A binder for this site must cover exposed hydrophobic side chains on several helices while also accommodating the backbone groups and charged residues of nearby loops, which give up their bonds to water when buried. The target is a helix-turn-helix transcriptional regulator from Pseudomonas, and the binder is a helical minibinder of 86 residues. All structures and binding effects here are computed rather than measured, and may be mistaken.

Target sequence: MTRNASMVLGQRIRTLRKGLGLTQAQLAESLDYEPMTISRFERGEYSPGFDALHQLAKALNVSLVSLLEAEATEALDADELRHQLCDIIYEIEDPKILMGMLKAVRKVRKDG

Starting binder: PSAEEIFYATLVKEAKSARQLIAIMIILVLLAKDQKGVTFSKKDRKKIAKYVGKAKAKPNDMKNAEKNLKKVMKILGRAKRKAAAQ

A model of the two together, with the target as the first chain:
Amino acid sequence: MTRNASMVLGQRIRTLRKGLGLTQAQLAESLDYEPMTISRFERGEYSPGFDALHQLAKALNVSLVSLLEAEATEALDADELRHQLCDIIYEIEDPKILMGMLKAVRKVRKDG
Amino acid sequence: PSAEEIFYATLVKEAKSARQLIAIMIILVLLAKDQKGVTFSKKDRKKIAKYVGKAKAKPNDMKNAEKNLKKVMKILGRAKRKAAAQ
């Protein structure tokens, strides 16, 4: 199963919570949530809304941007991957190497 | 101010670059698809794609990223409120 944004965020919340020595119940109490709600967020069952994300960042002692950006680092979309591939390819000047790469890419496209 | 407005203001205050806001905008859209009871109409999905695209077209323009983030967040907030009213 492919990791999704909610699962990546949930793992981050769990890591931060454990780093502060908090149980799921203690985090839930500080945010006026049920412990099951924190458990579901951490498992990626569903994602927190705006208010919950803001309160989680505060309770976990991180900036909101830092909480969300860690997810971006781990969950690159196709557009980001295309840009990185293009950058690598443009560093290659030897047309024989480029031709070999082109053949390999065409084979992958046919088989996919 | 609403939770949505506070959240937006916090992101704008904390962000160090337009690229960071654009990445976060995309992440927020992905997360919203997993929120309980939240759905997006075809019209709203098209608008989200448009605003994300406008932000990506000027990846170093901080004000453009902020403007499009605000528009995307309004759509996400409306979808959340509609789900809560059901």
């Amino acid at each position: 199963m492919t990791r999704n944004a909610s699962m990546v965020l949930g793992q981050r919340i769990r890591t931060l919570r454990k780093g502060l020595g908090l149980t799921q119940a203690q985090l839930a109490e500080s945010l006026d949530y049920e412990p099951m709600t924190i458990s579901r967020f951490e498992r990626g069952e569903y994602s927190p809304g705006f208010d919950a994300l803001h309160q989680l960042a505060k309770a976990l002692n991180v900036s909101l941007v830092s909480l969300l950006e860690a997810e971006a680092t781990e969950a690159l979309d196709a557009d980001e991957l295309r840009h990185q591939l293009c950058d690598i390819i443009y560093e290659i000047e030897d047309p024989k190497i480029l031709m070999g790469m082109l053949k390999a890419v065409r084979k992958v496209r046919k088989d996919g | 101010p609403s939770a949505e407005e506070i959240f937006y203001a916090t992101l704008v205050k904390e962000a160090k670059s337009a690229r960071q806001l654009i990445a976060i905008m995309i992440i927020l859209v992905l997360l919203a698809k997993d929120q309980k009871g939240v759905t997006f109409s075809k019209k709203d999905r098209k608008k989200i794609a448009k605003y994300v695209g406008k932000a990506k077209a000027k990846p170093n323009d901080m004000k453009n990223a902020e403007k499009n983030l605000k528009k995307v967040m309004k759509i996400l907030g409306r979808a959340k409120r509609k789900a809560a009213a059901q």

At the start, binder helix 1 lies against target Phe50 and Leu64, helix 2 runs from target Glu69 toward Ala5 and Ser6, and helix 4 also meets target Phe50. Each design makes a single edit to the baseline, the best binder so far.

Changing Ala23 to Arg, in helix 2, makes the modelled interaction much stronger. Alanine only grazes target Ala72, whereas arginine reaches target Glu69 and forms a salt bridge. Nearby packing changes too, with binder Leu28 gaining target Leu68 and binder Ile27 leaving target Glu71 and Ala72. The charge pair is the likeliest source of the gain, and Arg23 enters the baseline.

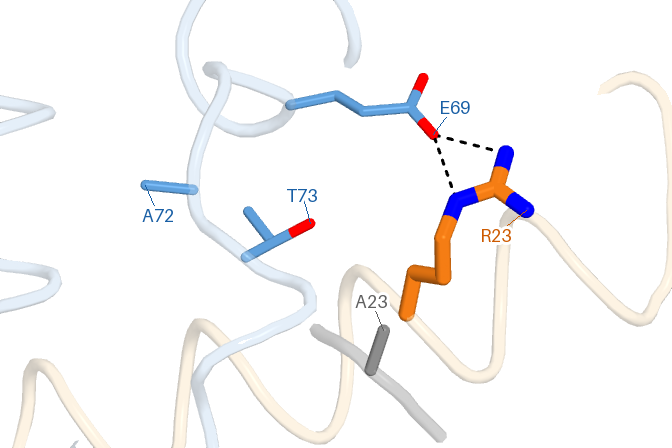
Ala23 to Arg, with the old side chain in gray, the new one in orange, and target Glu69, Ala72 and Thr73 in blue. These views use one predicted model apiece and draw its polar contacts as dashes; a bond that most other predictions lack is treated as absent in the text.

Glu4 to Ile, in helix 1, gives a poorer predicted binder. Both side chains rest against target Phe50, so the extra hydrophobicity finds no new partner, and binder Ala3 loses touch with target Asp51. Glu4 stays.

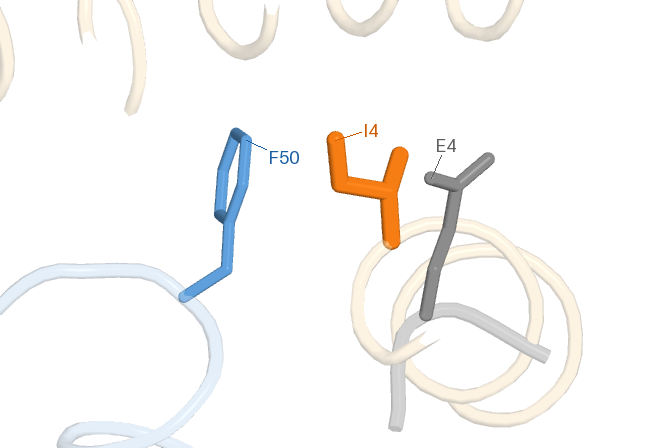
Glu4 to Ile beside target Phe50.

Arg23 to Asn is predicted to be damaging. The salt bridge with target Glu69 gives way to a glancing contact. Like alanine, asparagine is short and neutral, which suggests that this position needs reach and positive charge. The baseline keeps arginine.

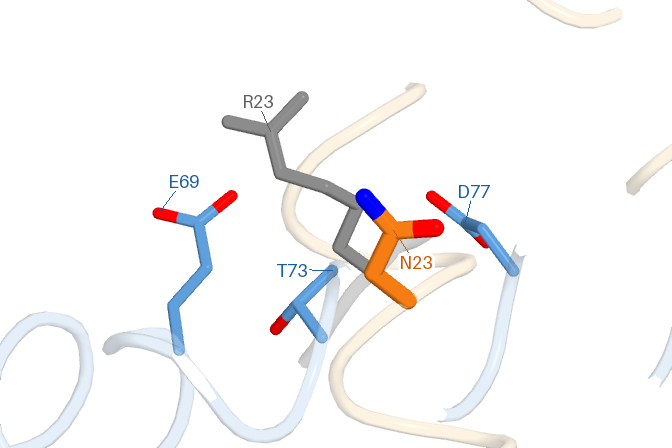
Arg23 to Asn with target Glu69, Thr73 and Asp77.

With Leu76 to Tyr, in helix 4, the modelled interaction gets much weaker. Tyrosine still meets target Phe50, but the binder shifts, parting its Leu28 from that ring and its Ala3 from target Asp51. A rigid aromatic group probably fits here less well than leucine, which is retained.

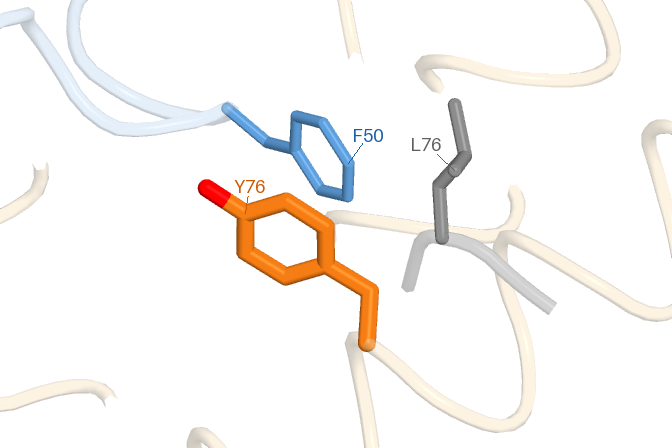
Leu76 to Tyr next to target Phe50.

Lys33 to Trp, in helix 2, yields a far poorer predicted binder and is set aside. Neither residue holds a lasting contact with the target, so the effect appears indirect. Binder Asp34 and Gln35 lose their hydrogen bonds to the backbone of target Ser47 and Pro48, and binder Leu28 leaves target Phe50.

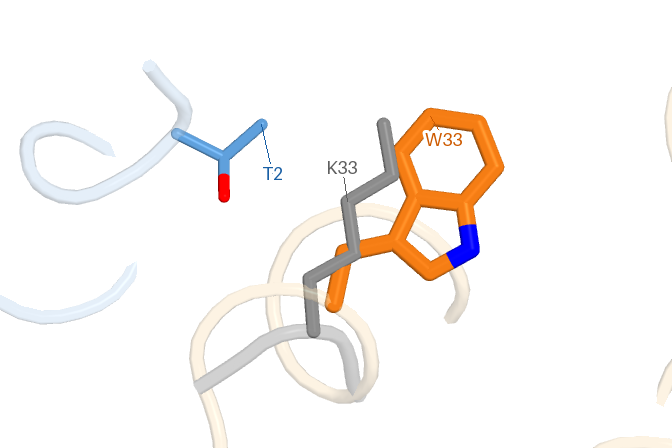
Lys33 to Trp with target Thr2.

Tyr8 to Phe, in helix 1, is predicted to be tolerated. With or without its hydroxyl, the ring does not consistently touch the target. There is no clear gain, so the baseline stands.

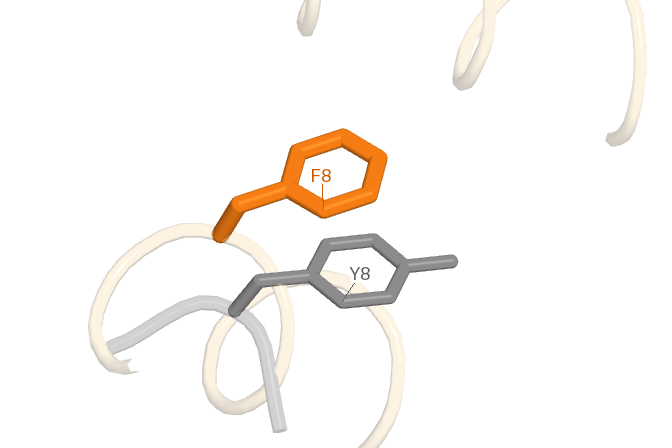
Tyr8 to Phe, with no target residue near enough to draw.

Asp34 to Asn, at the end of helix 2, is predicted to be advantageous. Asparagine preserves the packing and hydrogen bond with target Ser6 and the backbone pairing with target Ser47, and adds hydrogen bonds to the backbone of target Gly44 and Glu45. An amide can donate to backbone carbonyls where a carboxylate cannot, which plausibly explains the improvement. Asn34 is carried forward.

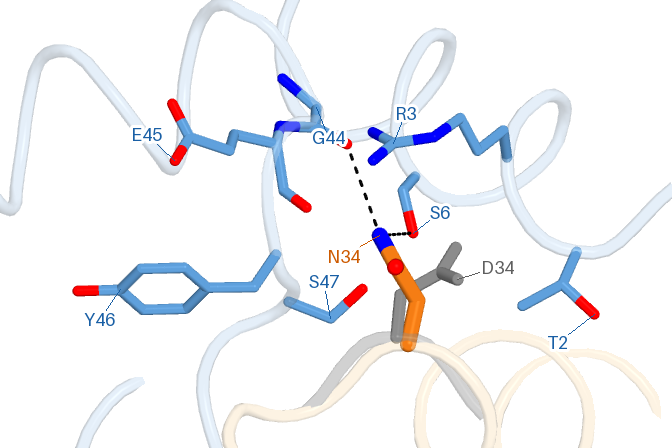
Asp34 to Asn among target Ser6, Gly44, Glu45 and Ser47.

Changing Gly77 to Ile, in helix 4, weakens the modelled interaction. Glycine hardly reaches target Phe50, while isoleucine presses against it, but binder Glu4 loses its own contact with the ring. The added bulk may simply crowd an occupied site, and Gly77 remains.

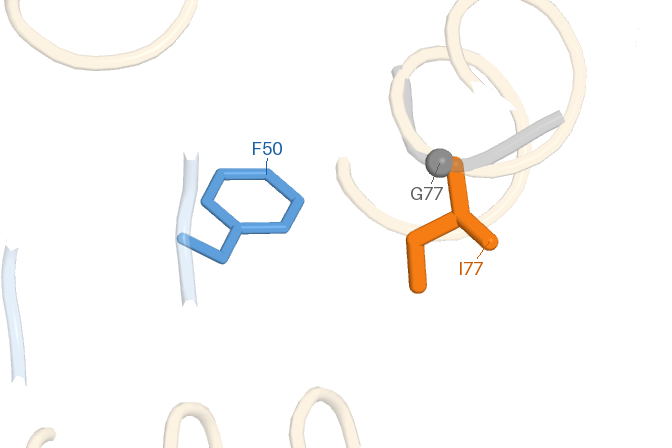
Gly77 to Ile beside target Phe50.

Asn34 to Glu makes a poorer predicted binder. The longer side chain settles against target Asn4 and Ala5 and hydrogen bonds with target Ala5 and Ser6, abandoning the backbone of target Gly44, Glu45 and Ser47. Binder Gln35 also loses its bond to target Pro48. A new hydrogen bond from binder Arg19 to target His83 apparently cannot make up for releasing this loop, so asparagine stays.

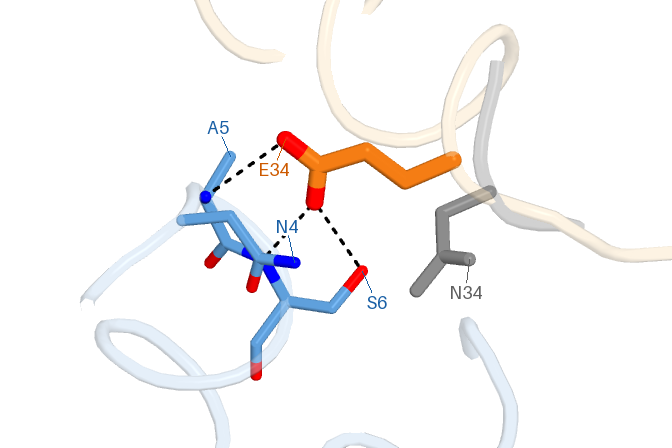
Asn34 to Glu with target Asn4, Ala5 and Ser6.

Leu31 to Ser, in helix 2, is predicted to be severely damaging. The backbone hydrogen bond to target Ser47 survives, but leucine's packing against target Ala5, Leu9 and Ser47 disappears. Serine seems too small and polar to cover this patch, and the baseline keeps Leu31.

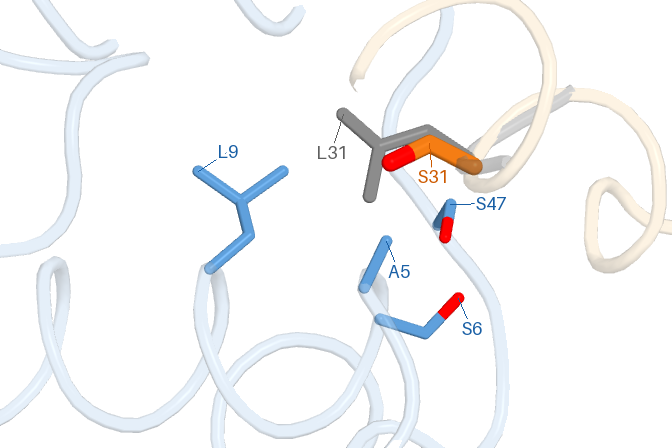
Leu31 to Ser facing target Ala5, Ser6, Leu9 and Ser47.

After Asn34 to Tyr, the modelled interaction is much weaker. The ring lies against target Asn4 and Ser6 and the backbone pairing with target Ser47 persists, but the hydrogen bonds to target Ser6, Gly44 and Glu45 are gone. Binder Leu31 also loses its bond to target Ser47. Packing looks like an inadequate substitute for this network, and the edit is dropped.

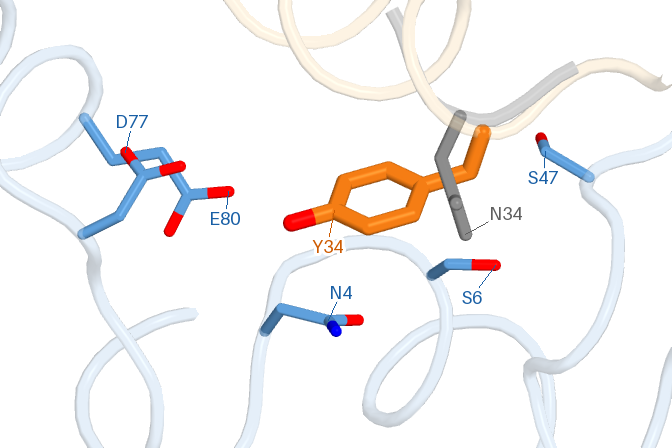
Asn34 to Tyr with target Asn4, Ser6 and Ser47.

Leu76 to Trp gives a poorer predicted binder, leaving the baseline as it is. As with tyrosine, the new ring meets target Phe50 while binder Leu28 loses it and binder Ala3 leaves target Asp51. Both aromatics seem to disturb the surrounding fit, although size alone cannot be the reason, since the larger tryptophan costs less.

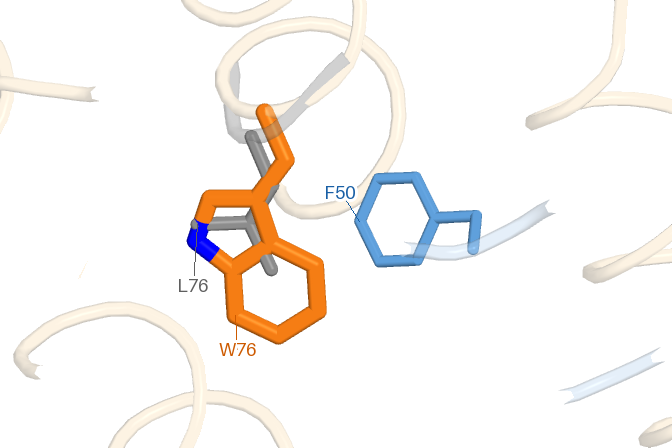
Leu76 to Trp next to target Phe50.

Thr10 to Ile, in helix 1, leaves the modelled interaction about as strong as before. Isoleucine keeps the contact with target Leu64 and also reaches target His54. An extra contact need not bring a benefit, and Thr10 stays.

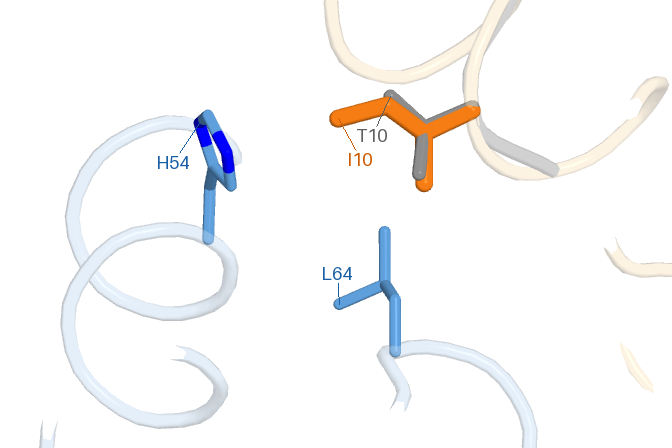
Thr10 to Ile with target His54 and Leu64.

Glu14 to Lys, also in helix 1, is predicted to be highly damaging. Glutamate nestles against target Ser63, Leu64 and Val65 and hydrogen bonds to the backbone of Leu64 and Val65, whereas lysine merely brushes Val65. These backbone groups begin a target helix, where free NH groups typically welcome a negatively charged acceptor. Lysine cannot play that role, which probably explains the loss. Glu14 is kept.

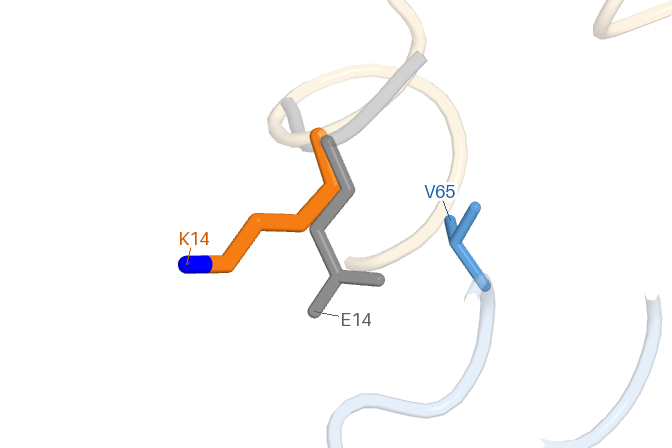
Glu14 to Lys near target Val65.

Leu30 to Gln, in helix 2, produces a better predicted binder. Both residues touch target Ala5, and binder Ile24 loses a contact with target Glu69, so the contacts do not explain the gain. Gln30 joins the baseline.

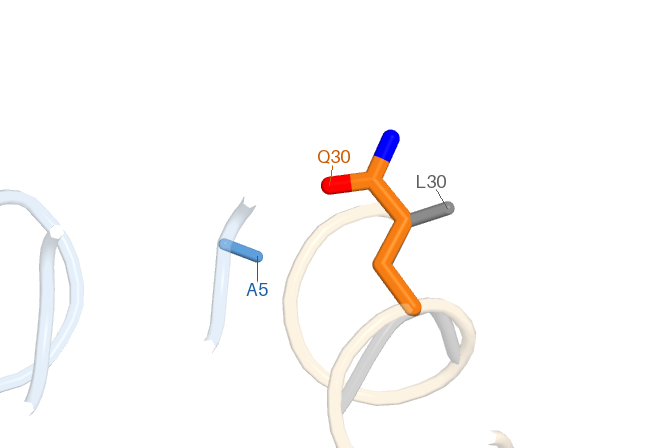
Leu30 to Gln beside target Ala5.

Ala3 to Lys, in helix 1, is predicted to be tolerated, with no clear advantage. Lysine stays against target Asp51 and adds a salt bridge to it. The cost of restraining and partly desolvating a flexible side chain may cancel the attraction. The baseline retains Ala3.

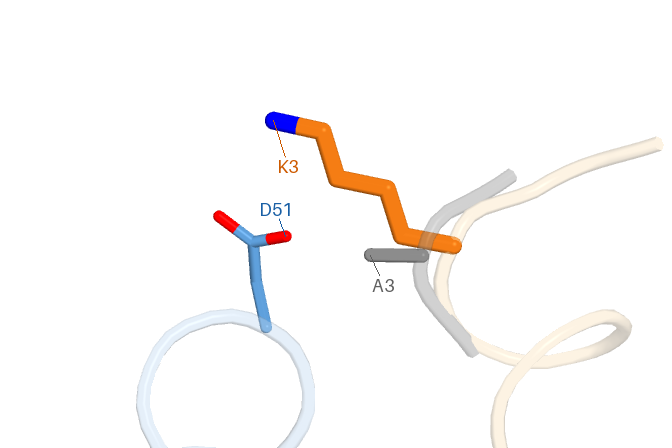
Ala3 to Lys with target Asp51.

Asn34 to Ile makes the modelled interaction far weaker and is not adopted. Isoleucine touches target Ser6 and Tyr46 and keeps the backbone pairing with target Ser47, but its hydrocarbon side chain cannot hydrogen bond to target Ser6, Gly44 or Glu45. As it is roughly asparagine's length, the missing amide is a likely cause.

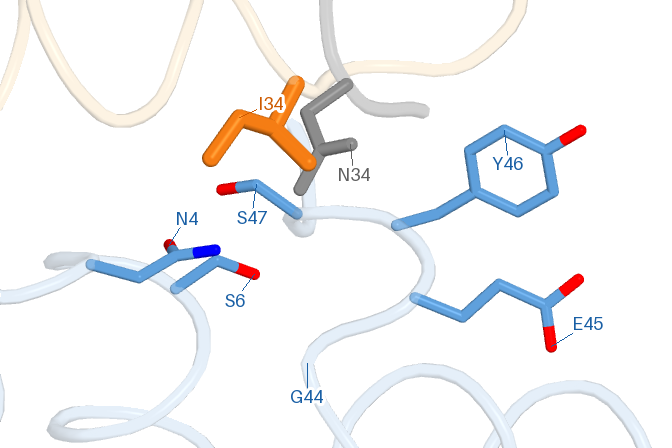
Asn34 to Ile among target Ser6, Gly44, Glu45, Tyr46 and Ser47.

The best design of the series combines Ala23 to Arg, Leu30 to Gln and Asp34 to Asn. It is a far better predicted binder than the start, and its interface is modelled with confidence.

Final binder: PSAEEIFYATLVKEAKSARQLIRIMIILVQLAKNQKGVTFSKKDRKKIAKYVGKAKAKPNDMKNAEKNLKKVMKILGRAKRKAAAQ

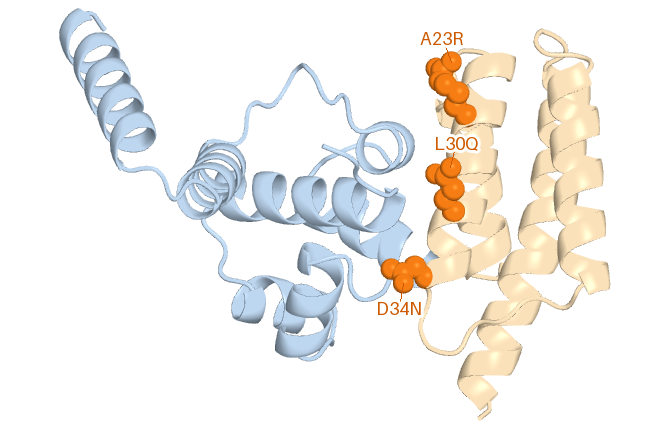
The final complex, with the target in pale blue, the binder in pale orange and the side chains that differ from the start as orange spheres.

The predictions favor a binder that combines fitted hydrophobic packing with well-placed polar groups. Position 31 wants a hydrophobic side chain such as leucine over target Ala5 and Leu9, and position 76 prefers leucine to an aromatic beside target Phe50. Binder Phe7, Leu11, Leu28 and Met73 complete the packing around target Phe50 and Leu64, though no edit tests them. The favored polar groups are a carboxylate at 14 for the backbone of target Leu64 and Val65, a long positive side chain at 23 for target Glu69, and a short amide at 34 linking target Ser6 to the loop at Gly44 and Glu45. Glutamine is preferred to leucine at 30, for unclear reasons.

The same predictions argue against adding bulk around target Phe50, reversing the charge at binder position 14, or making position 31 small and polar. They also disfavor isoleucine at 4, tryptophan at 33, and acidic or hydrophobic replacements for the amide at 34.